Designing a nanobody against a DUF1934 domain-containing protein

Oily side chains are easiest to bury away from water, while charged ones are costly to bury without a partner. The site studied here, on a DUF1934 domain-containing protein from Veillonellaceae, offered both: strands bearing aromatic and aliphatic residues, bordered by loops rich in acids. A nanobody had to accommodate the two together. All structures and binding outcomes described here were computed, and none was measured.

Target sequence: MLKPVVVKIHSIQQDEIGKKTEFELVSTGTAHVQGDTQYIRYDERMMSEMDGVNTLVKVFPDQSISLVRTGKIHQHHDFRKGQEEDSIYALEDGDFQLHTKVYECQVDMQDGIGTIHLEYNLSLEGMFYNYTKLTITVQEDRA

Starting nanobody: EVQLVESGGGVVQPGGSLRLSCVASRIPYSFGLIAWYRQTPGNQRDWLATIGASGVTKYADSVKGRFTVSRDNAKNTVYLQMNSLRPEDTALYYCRDIINDYWGQGTLVTVSS

A model of the two together, with the target as the first chain:
Amino acid sequence: MLKPVVVKIHSIQQDEIGKKTEFELVSTGTAHVQGDTQYIRYDERMMSEMDGVNTLVKVFPDQSISLVRTGKIHQHHDFRKGQEEDSIYALEDGDFQLHTKVYECQVDMQDGIGTIHLEYNLSLEGMFYNYTKLTITVQEDRA
Amino acid sequence: EVQLVESGGGVVQPGGSLRLSCVASRIPYSFGLIAWYRQTPGNQRDWLATIGASGVTKYADSVKGRFTVSRDNAKNTVYLQMNSLRPEDTALYYCRDIINDYWGQGTLVTVSS
Repeated sequence: MLKPVVVKIHSIQQDEIGKKTEFELVSTGTAHVQGDTQYIRYDERMMSEMDGVNTLVKVFPDQSISLVRTGKIHQHHDFRKGQEEDSIYALEDGDFQLHTKVYECQVDMQDGIGTIHLEYNLSLEGMFYNYTKLTITVQEDRA
Repeated sequence: EVQLVESGGGVVQPGGSLRLSCVASRIPYSFGLIAWYRQTPGNQRDWLATIGASGVTKYADSVKGRFTVSRDNAKNTVYLQMNSLRPEDTALYYCRDIINDYWGQGTLVTVSS
């Protein structure tokens, strides 16, 4: 059953030249459980100029997660502690290959409520490097 | 509510130059990997050049030697310097945040006598 929630996101990013970017978002959304998978949905608006972005967080029983953003942006990232993988980003005249390395994927979630902490890199062959610490906190919306 | 804004387009004669700007504001993610594209009516968007935060660049063969991408990180701005412009460079030019797959609205460049 869909449960109303408040989702708090705190992101700290650092690029290849040491520039630090910090972002906080508080939004409302829904949580539900289907089988052993927890689903959290929220919109990235109210505190962001990226209106029209919908986010789905899937939390799997093996403590991995999937983060999918759709709307004005489109992203799909899978996270499991210690995982390295390449994603192909198809462009009209070539592909860019992004490399992801996940350092931390700490999941303390029950019935769609709790906290996720991620630490990971994204990189592209000397063109791009971004280290991210991401905390997602999900609480029941008891209003 | 606009996050990437292109500017600097206009009308120029063949052989001329233009400098386009892409300014990012209030993006919740790093402004670290930015590319330029262009599009003519009825066609796919063509990738032109990409630049990372450190200034490392990559160019499409079609514009190598004529176009230069650069950035000013203090102003959160990426530039496209276009030299030796030709009528076939007439297009709507876009900047894109590659990581977030986010596009600006475009700026029109017309190369004609």

Residues are numbered sequentially along each chain, without an antibody numbering scheme. Every change was made in the binder, and each design was compared with the parent sequence, meaning the best one up to that point.

The first design was P28I+K58M. Binder P28, in CDR1, had rested on target F23, and K58, in CDR2, on target M127. With both changes introduced, the predicted verdict was no change, and the parent stayed. The binder shifted, with I28 finding no lasting partner and M58 still against M127. Methionine resembles the hydrocarbon stem of lysine, which may explain why that contact survived.

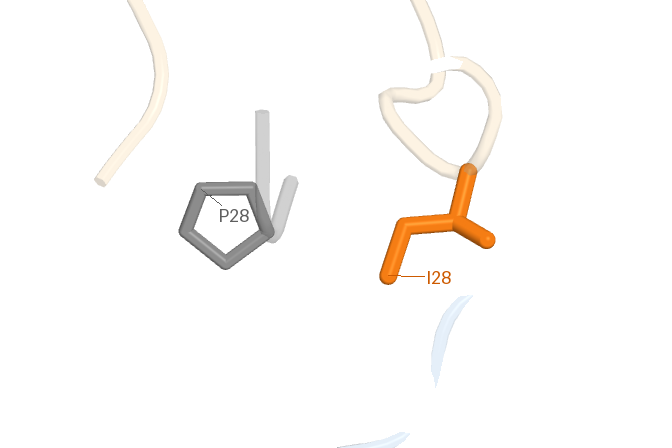
P28I with the old binder laid onto the new pose, old side chain gray and new orange; target residues, blue in these close-ups, are too distant to appear. These views use one predicted model apiece and draw its polar contacts as dashes; the text goes by what most predictions agree on, which may be fewer bonds.

D101N+Y102R altered CDR3, where D101 had only grazed target K72, I73, H74 and Y89, and Y102 had leaned on target I73. According to the prediction, this variant bound better, and it became the parent. In a shifted pose, N101 lay against target L91 and hydrogen-bonded to E92 and the K72 backbone. R102 formed a salt bridge with target E49, and binder R96 paired with target E92 and D93. Removing a negative charge and adding a positive one plausibly suited these acidic surroundings.

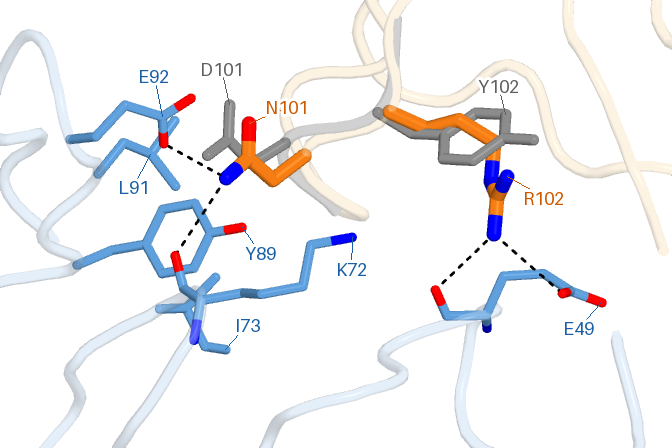
D101N+Y102R near target E49, K72, L91 and E92, with the old binder laid onto the new pose.

T50A+R96N replaced a CDR2 threonine touching target M127 and the CDR3 arginine paired with target E92 and D93. Engineered into the parent, these changes loosened predicted binding and were dropped. The binder docked differently, with A50 on target F96 and N96 just brushing I73. Neutral asparagine cannot form salt bridges, a likely cost, although T50A may have contributed.

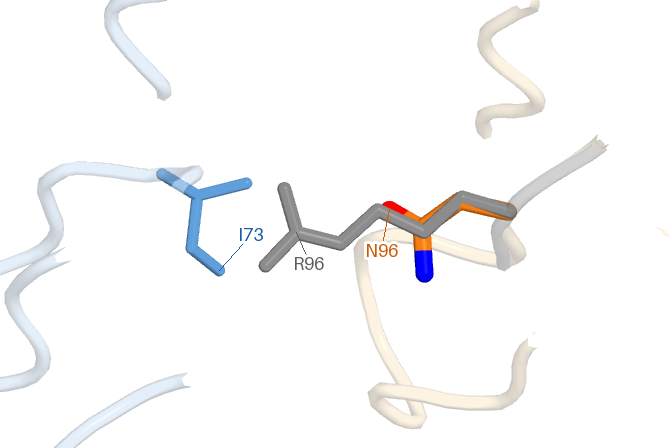
R96N near target I73, with the old binder laid onto the new pose.

In L33I+I99V, the old CDR1 leucine had contacted target M127 and F128, while the CDR3 isoleucine had touched F128 and made a backbone hydrogen bond to Y89. Predicted affinity after these changes improved, and both were carried forward. Each new side chain met target L124 and Y129 instead of F128, with the M127 contact and Y89 bond retained. Binder K58 also gained a hydrogen bond to the target E125 backbone, and S54 one to E16. Compact side chains branched near the backbone seemed to fit this oily patch more closely.

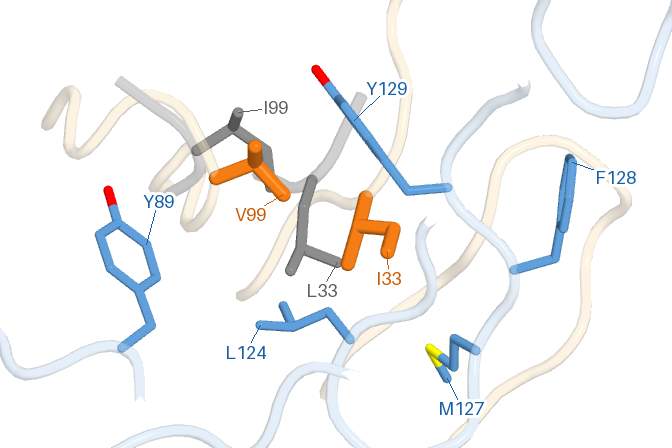
L33I+I99V among target Y89, L124, M127, F128 and Y129.

S54N+K58Y changed the CDR2 residues that bonded to target E16 and to the E125 backbone, the lysine also lying along M127. Under these changes, predicted affinity went down, so the parent stayed. N54 kept the E16 bond, whereas Y58 kept only the M127 contact, and binder R102 lost a bond to target S48. A rigid ring may have been unable to reach the backbone as flexible lysine did.

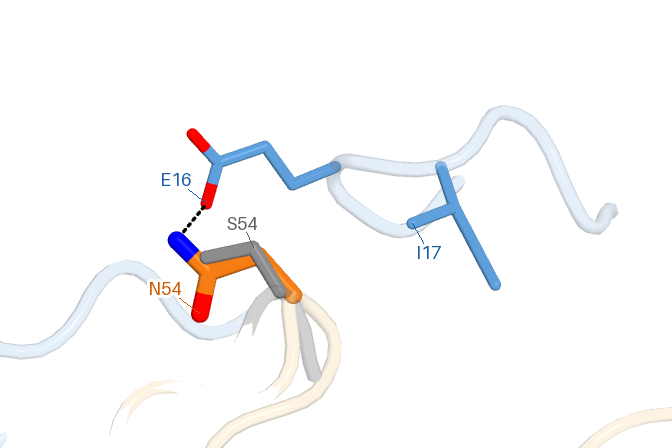
S54N beside target E16 and I17.

P28T+A53L involved marginal contacts, P28 with target T21 and the CDR2 residue A53 with target E16 and I17. With this pair introduced, the predicted verdict was impairment, and it was set aside. T28 had no consistent partner, L53 pressed against target D15, and binder N73 lost contact with target I17. A bulky hydrocarbon was perhaps a poor neighbor for these acids.

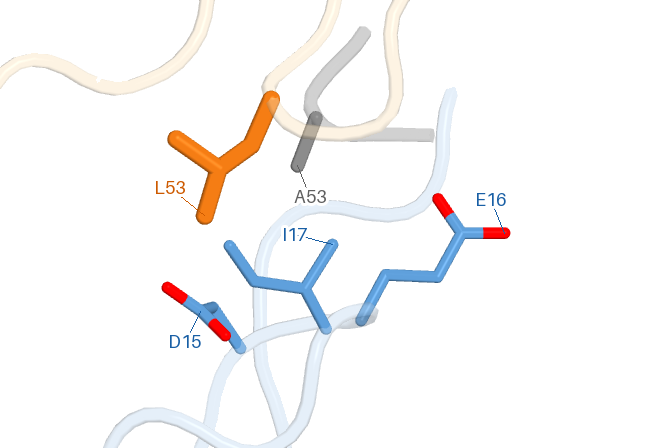
A53L near target D15, E16 and I17.

T50G+S54P replaced the threonine against target M127 and the serine bonded to target E16. According to the prediction, the variant bound far worse than the parent and was discarded. It could not be placed reliably, so there were no new contacts to interpret. Glycine removes a side chain, while proline removes hydrogen-bond donors and constrains the backbone; either could have disrupted CDR2.

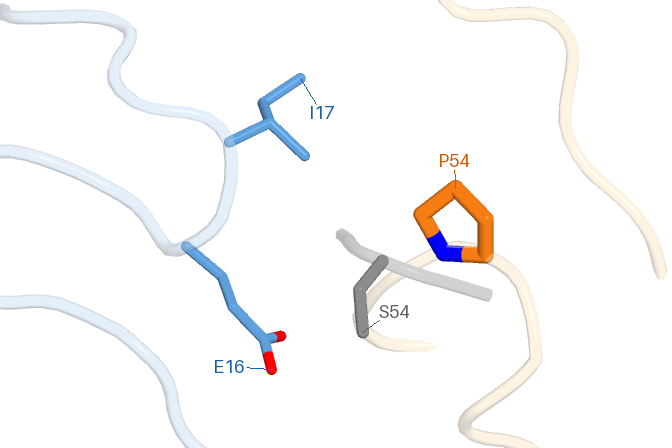
S54P near target E16 and I17, with the variant laid onto the earlier design's pose.

R26M+I33T altered CDR1, where R26 had no regular partner and I33 nestled among target L124, M127 and Y129. Engineered into the parent, the pair greatly loosened predicted binding and was not kept. No dependable binding arrangement emerged. Threonine retains isoleucine's branching but is smaller and polar, probably a poor match for that patch, though R26M was not tested separately.

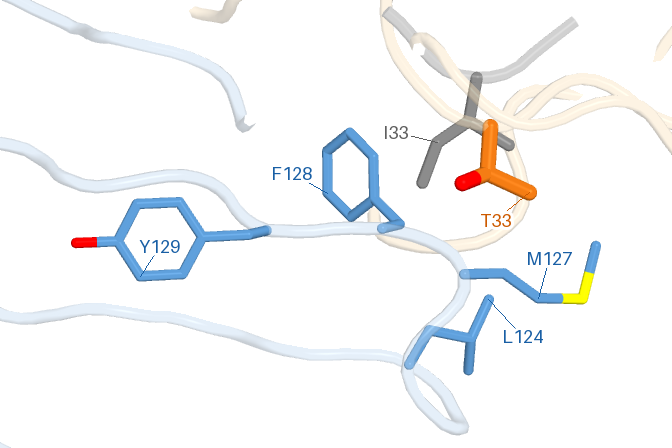
I33T with target L124, M127, F128 and Y129.

P28I+A53R returned to the proline skimming target T21 and the alanine skimming target E16 and I17. Predicted affinity after these changes was sharply reduced, and the parent stayed. The binder's placement was again uncertain. P28I had been tolerated in an earlier background, casting suspicion on R53. Despite the nearby acids, arginine may have been too large, as leucine may have been.

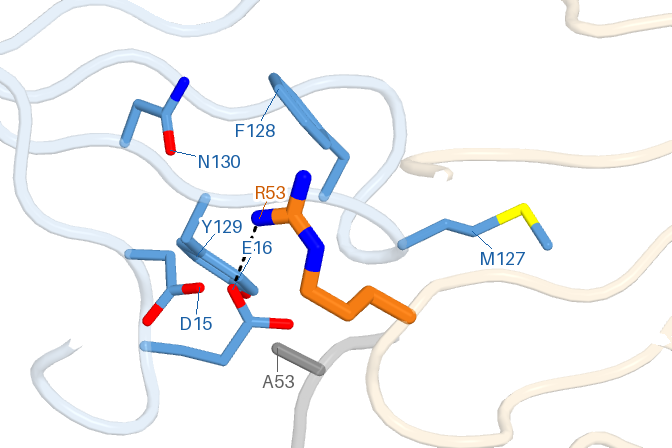
A53R with target D15, E16, M127, F128, Y129 and N130.

I33L+I98L exchanged isoleucines for their isomer. I33 had contacted target L124, M127 and Y129, and I98, in CDR3, had contacted target F96 and L124. Under these changes, predicted affinity fell steeply, and neither was retained. L33 traded Y129 for F128, and L98 lost L124 while gaining a backbone bond to Y89. Binder S54 and K58 lost their bonds to target E16 and E125. Since size and oiliness hardly changed, side-chain shape was the likely cause.

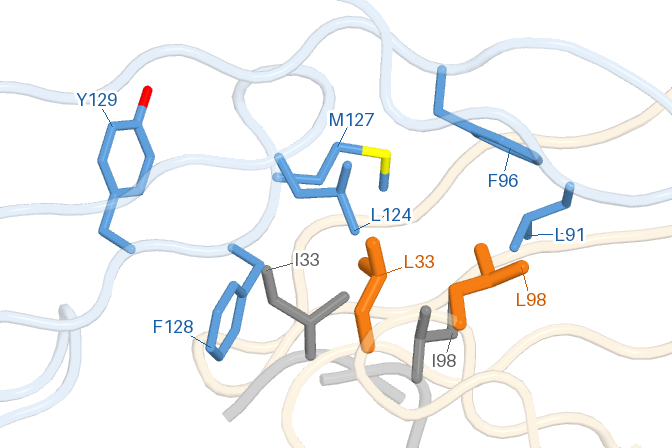
I33L+I98L among target L91, F96, L124, M127, F128 and Y129.

I34V+R102N changed a CDR1 residue with no persistent target contact and the arginine then hydrogen-bonded to target S48. With these changes introduced, the predicted verdict was improvement, and this design became the parent. Neither new residue engaged the target consistently, but binder S30 gained hydrogen bonds to target Q13 and N130 and contact with Y129. The benefit therefore looked indirect, perhaps a resettling of CDR1, and the contacts did not reveal which change was responsible.

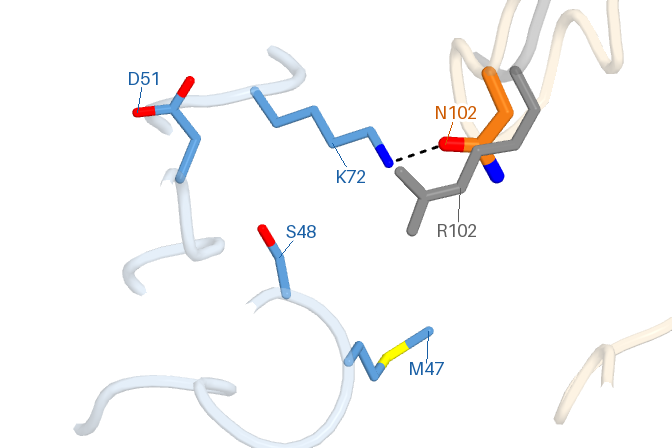
R102N near target M47, S48, D51 and K72.

K58R+V99I replaced the lysine touching target M127 and the E125 backbone, and the valine touching target L124 and Y129 with its backbone bonded to Y89. According to the prediction, the variant bound about as well as the parent, which was kept. Both new residues reproduced those contacts, although binder Y29 lost target M47. Conserving charge at one position and branching at the other apparently sufficed.

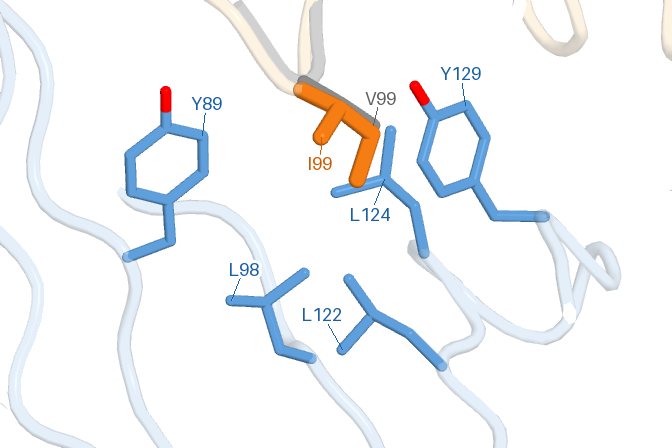
V99I among target Y89, L98, L122, L124 and Y129.

I33L+V99I restored the starting residues at positions that both contacted target L124 and Y129. Engineered into the parent, the pair loosened predicted binding and was dropped. Both side chains left Y129 and met F128, while binder S30 lost its backbone bonds to target Q13 and Y129. Because V99I had been tolerated alongside K58R, leucine at position 33 was the likelier liability.

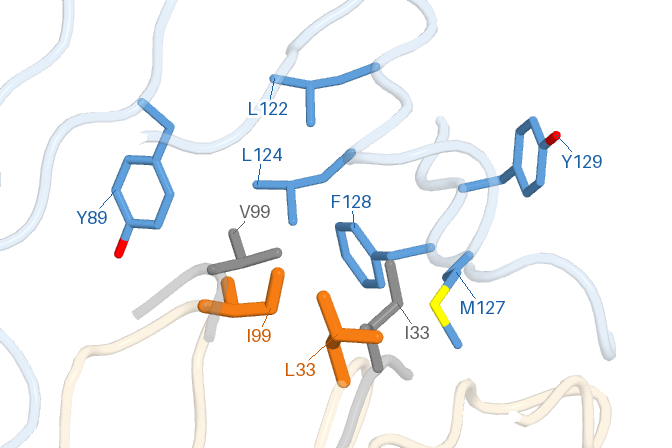
I33L+V99I among target Y89, L124, M127, F128 and Y129.

G52D+N100Y changed a CDR2 glycine that scarcely reached target M127 and a CDR3 asparagine hydrogen-bonded to target Y129. Predicted affinity after these changes was greatly reduced, so the parent stayed. D52 lay against M127, and Y100 met target E49 and M50 without the Y129 bond. CDR1 found new partners but lost its hold on target Q13, M47 and Y129. A charge against methionine or a bulky ring replacing a small amide could each have been costly.

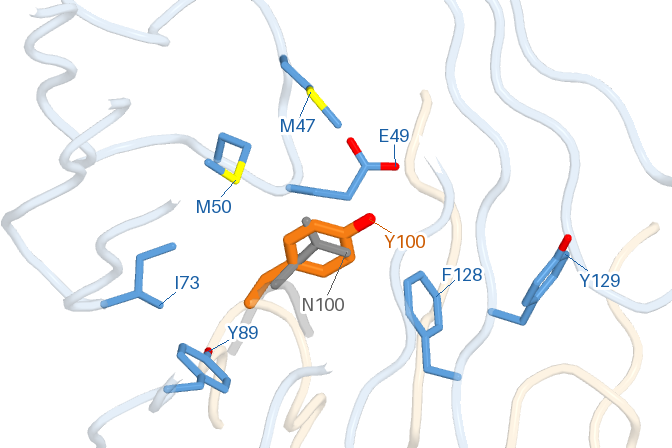
N100Y with target M47, E49, M50, F128 and Y129.

I33L+I98L was also tried in this newer parent, where I33 contacted target L124, M127 and Y129, and I98 contacted target F96 and L124 and bonded through its backbone to Y89. Under these changes, predicted affinity dropped steeply, and they were discarded. L33 again swapped Y129 for F128, L98 kept only F96, and binder S30 lost its backbone bonds. The repetition strengthened the inference that branching mattered here.

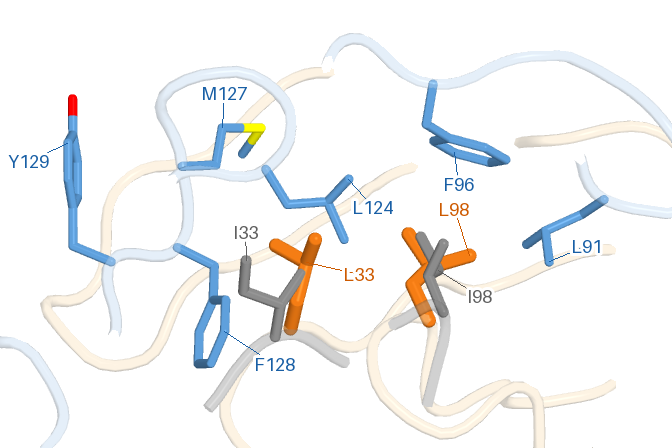
I33L+I98L with target L91, F96, L124, M127, F128 and Y129.

I98W+V99A changed neighbors that both touched target L124 and made backbone bonds to Y89, with I98 also against F96 and V99 against Y129. With this pair introduced, the predicted verdict was severe impairment, and the parent stayed. The binder moved, W98 spread over target F96, L124 and E125, and A99 retained only Y129. Both Y89 bonds disappeared, suggesting that a large ring beside a small methyl group could not hold CDR3 in position.

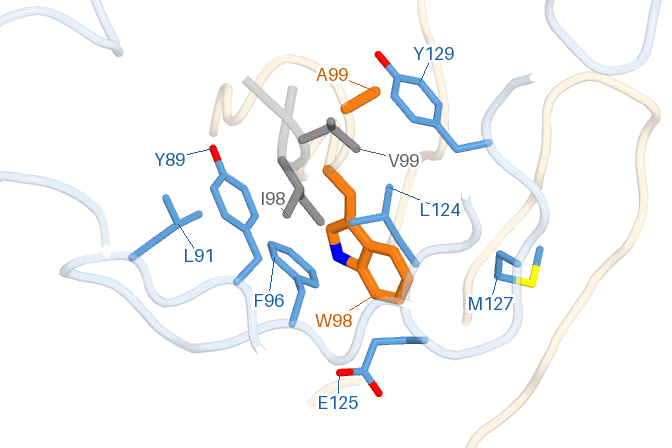
I98W+V99A among target Y89, F96, L124, E125 and Y129.

The best design overall was the one produced by I34V+R102N, which differed from the start by L33I+I34V+I99V+D101N+Y102N. It was predicted to bind far better than the starting nanobody, with moderate confidence in the modelled interface.

Final nanobody: EVQLVESGGGVVQPGGSLRLSCVASRIPYSFGIVAWYRQTPGNQRDWLATIGASGVTKYADSVKGRFTVSRDNAKNTVYLQMNSLRPEDTALYYCRDIVNNNWGQGTLVTVSS

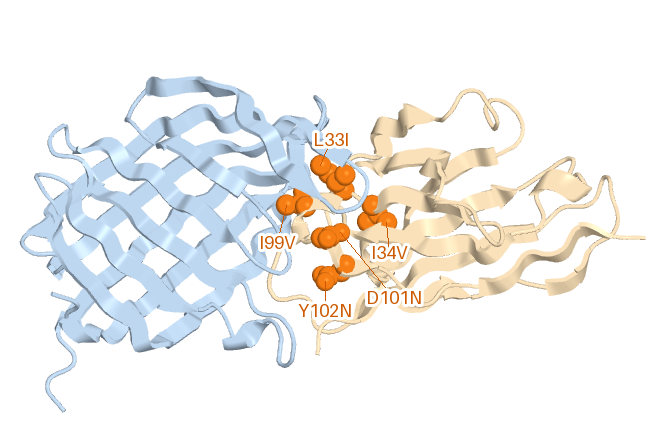
The whole final complex, with the target pale blue, the binder pale orange and side chains that differ from the start as orange spheres.

Because changes always came in pairs, preferences at single positions remain inferences. The predictions favored a core of aliphatic side chains branched near the backbone: binder I33, I98 and valine or isoleucine at 99, covering target F96, L124, M127 and Y129, with CDR3 backbone bonds to Y89. Around that core they favored binder R96 and neutral N101 facing target E92 and D93, T50 and lysine or arginine at 58 beside target M127, and small polar S30, S54 and N100 bonding to target Q13, N130, E16 and Y129. Binder position 102 needed no direct contact.

The predictions disfavored designs with leucine or threonine at binder position 33, leucine or tryptophan at 98, bulk at 53 or 100, an acid at 52, glycine at 50 with proline at 54, or loss of the charge at 96. Overall, they favored a closely fitted hydrophobic center with a polar rim matched to the target's acids.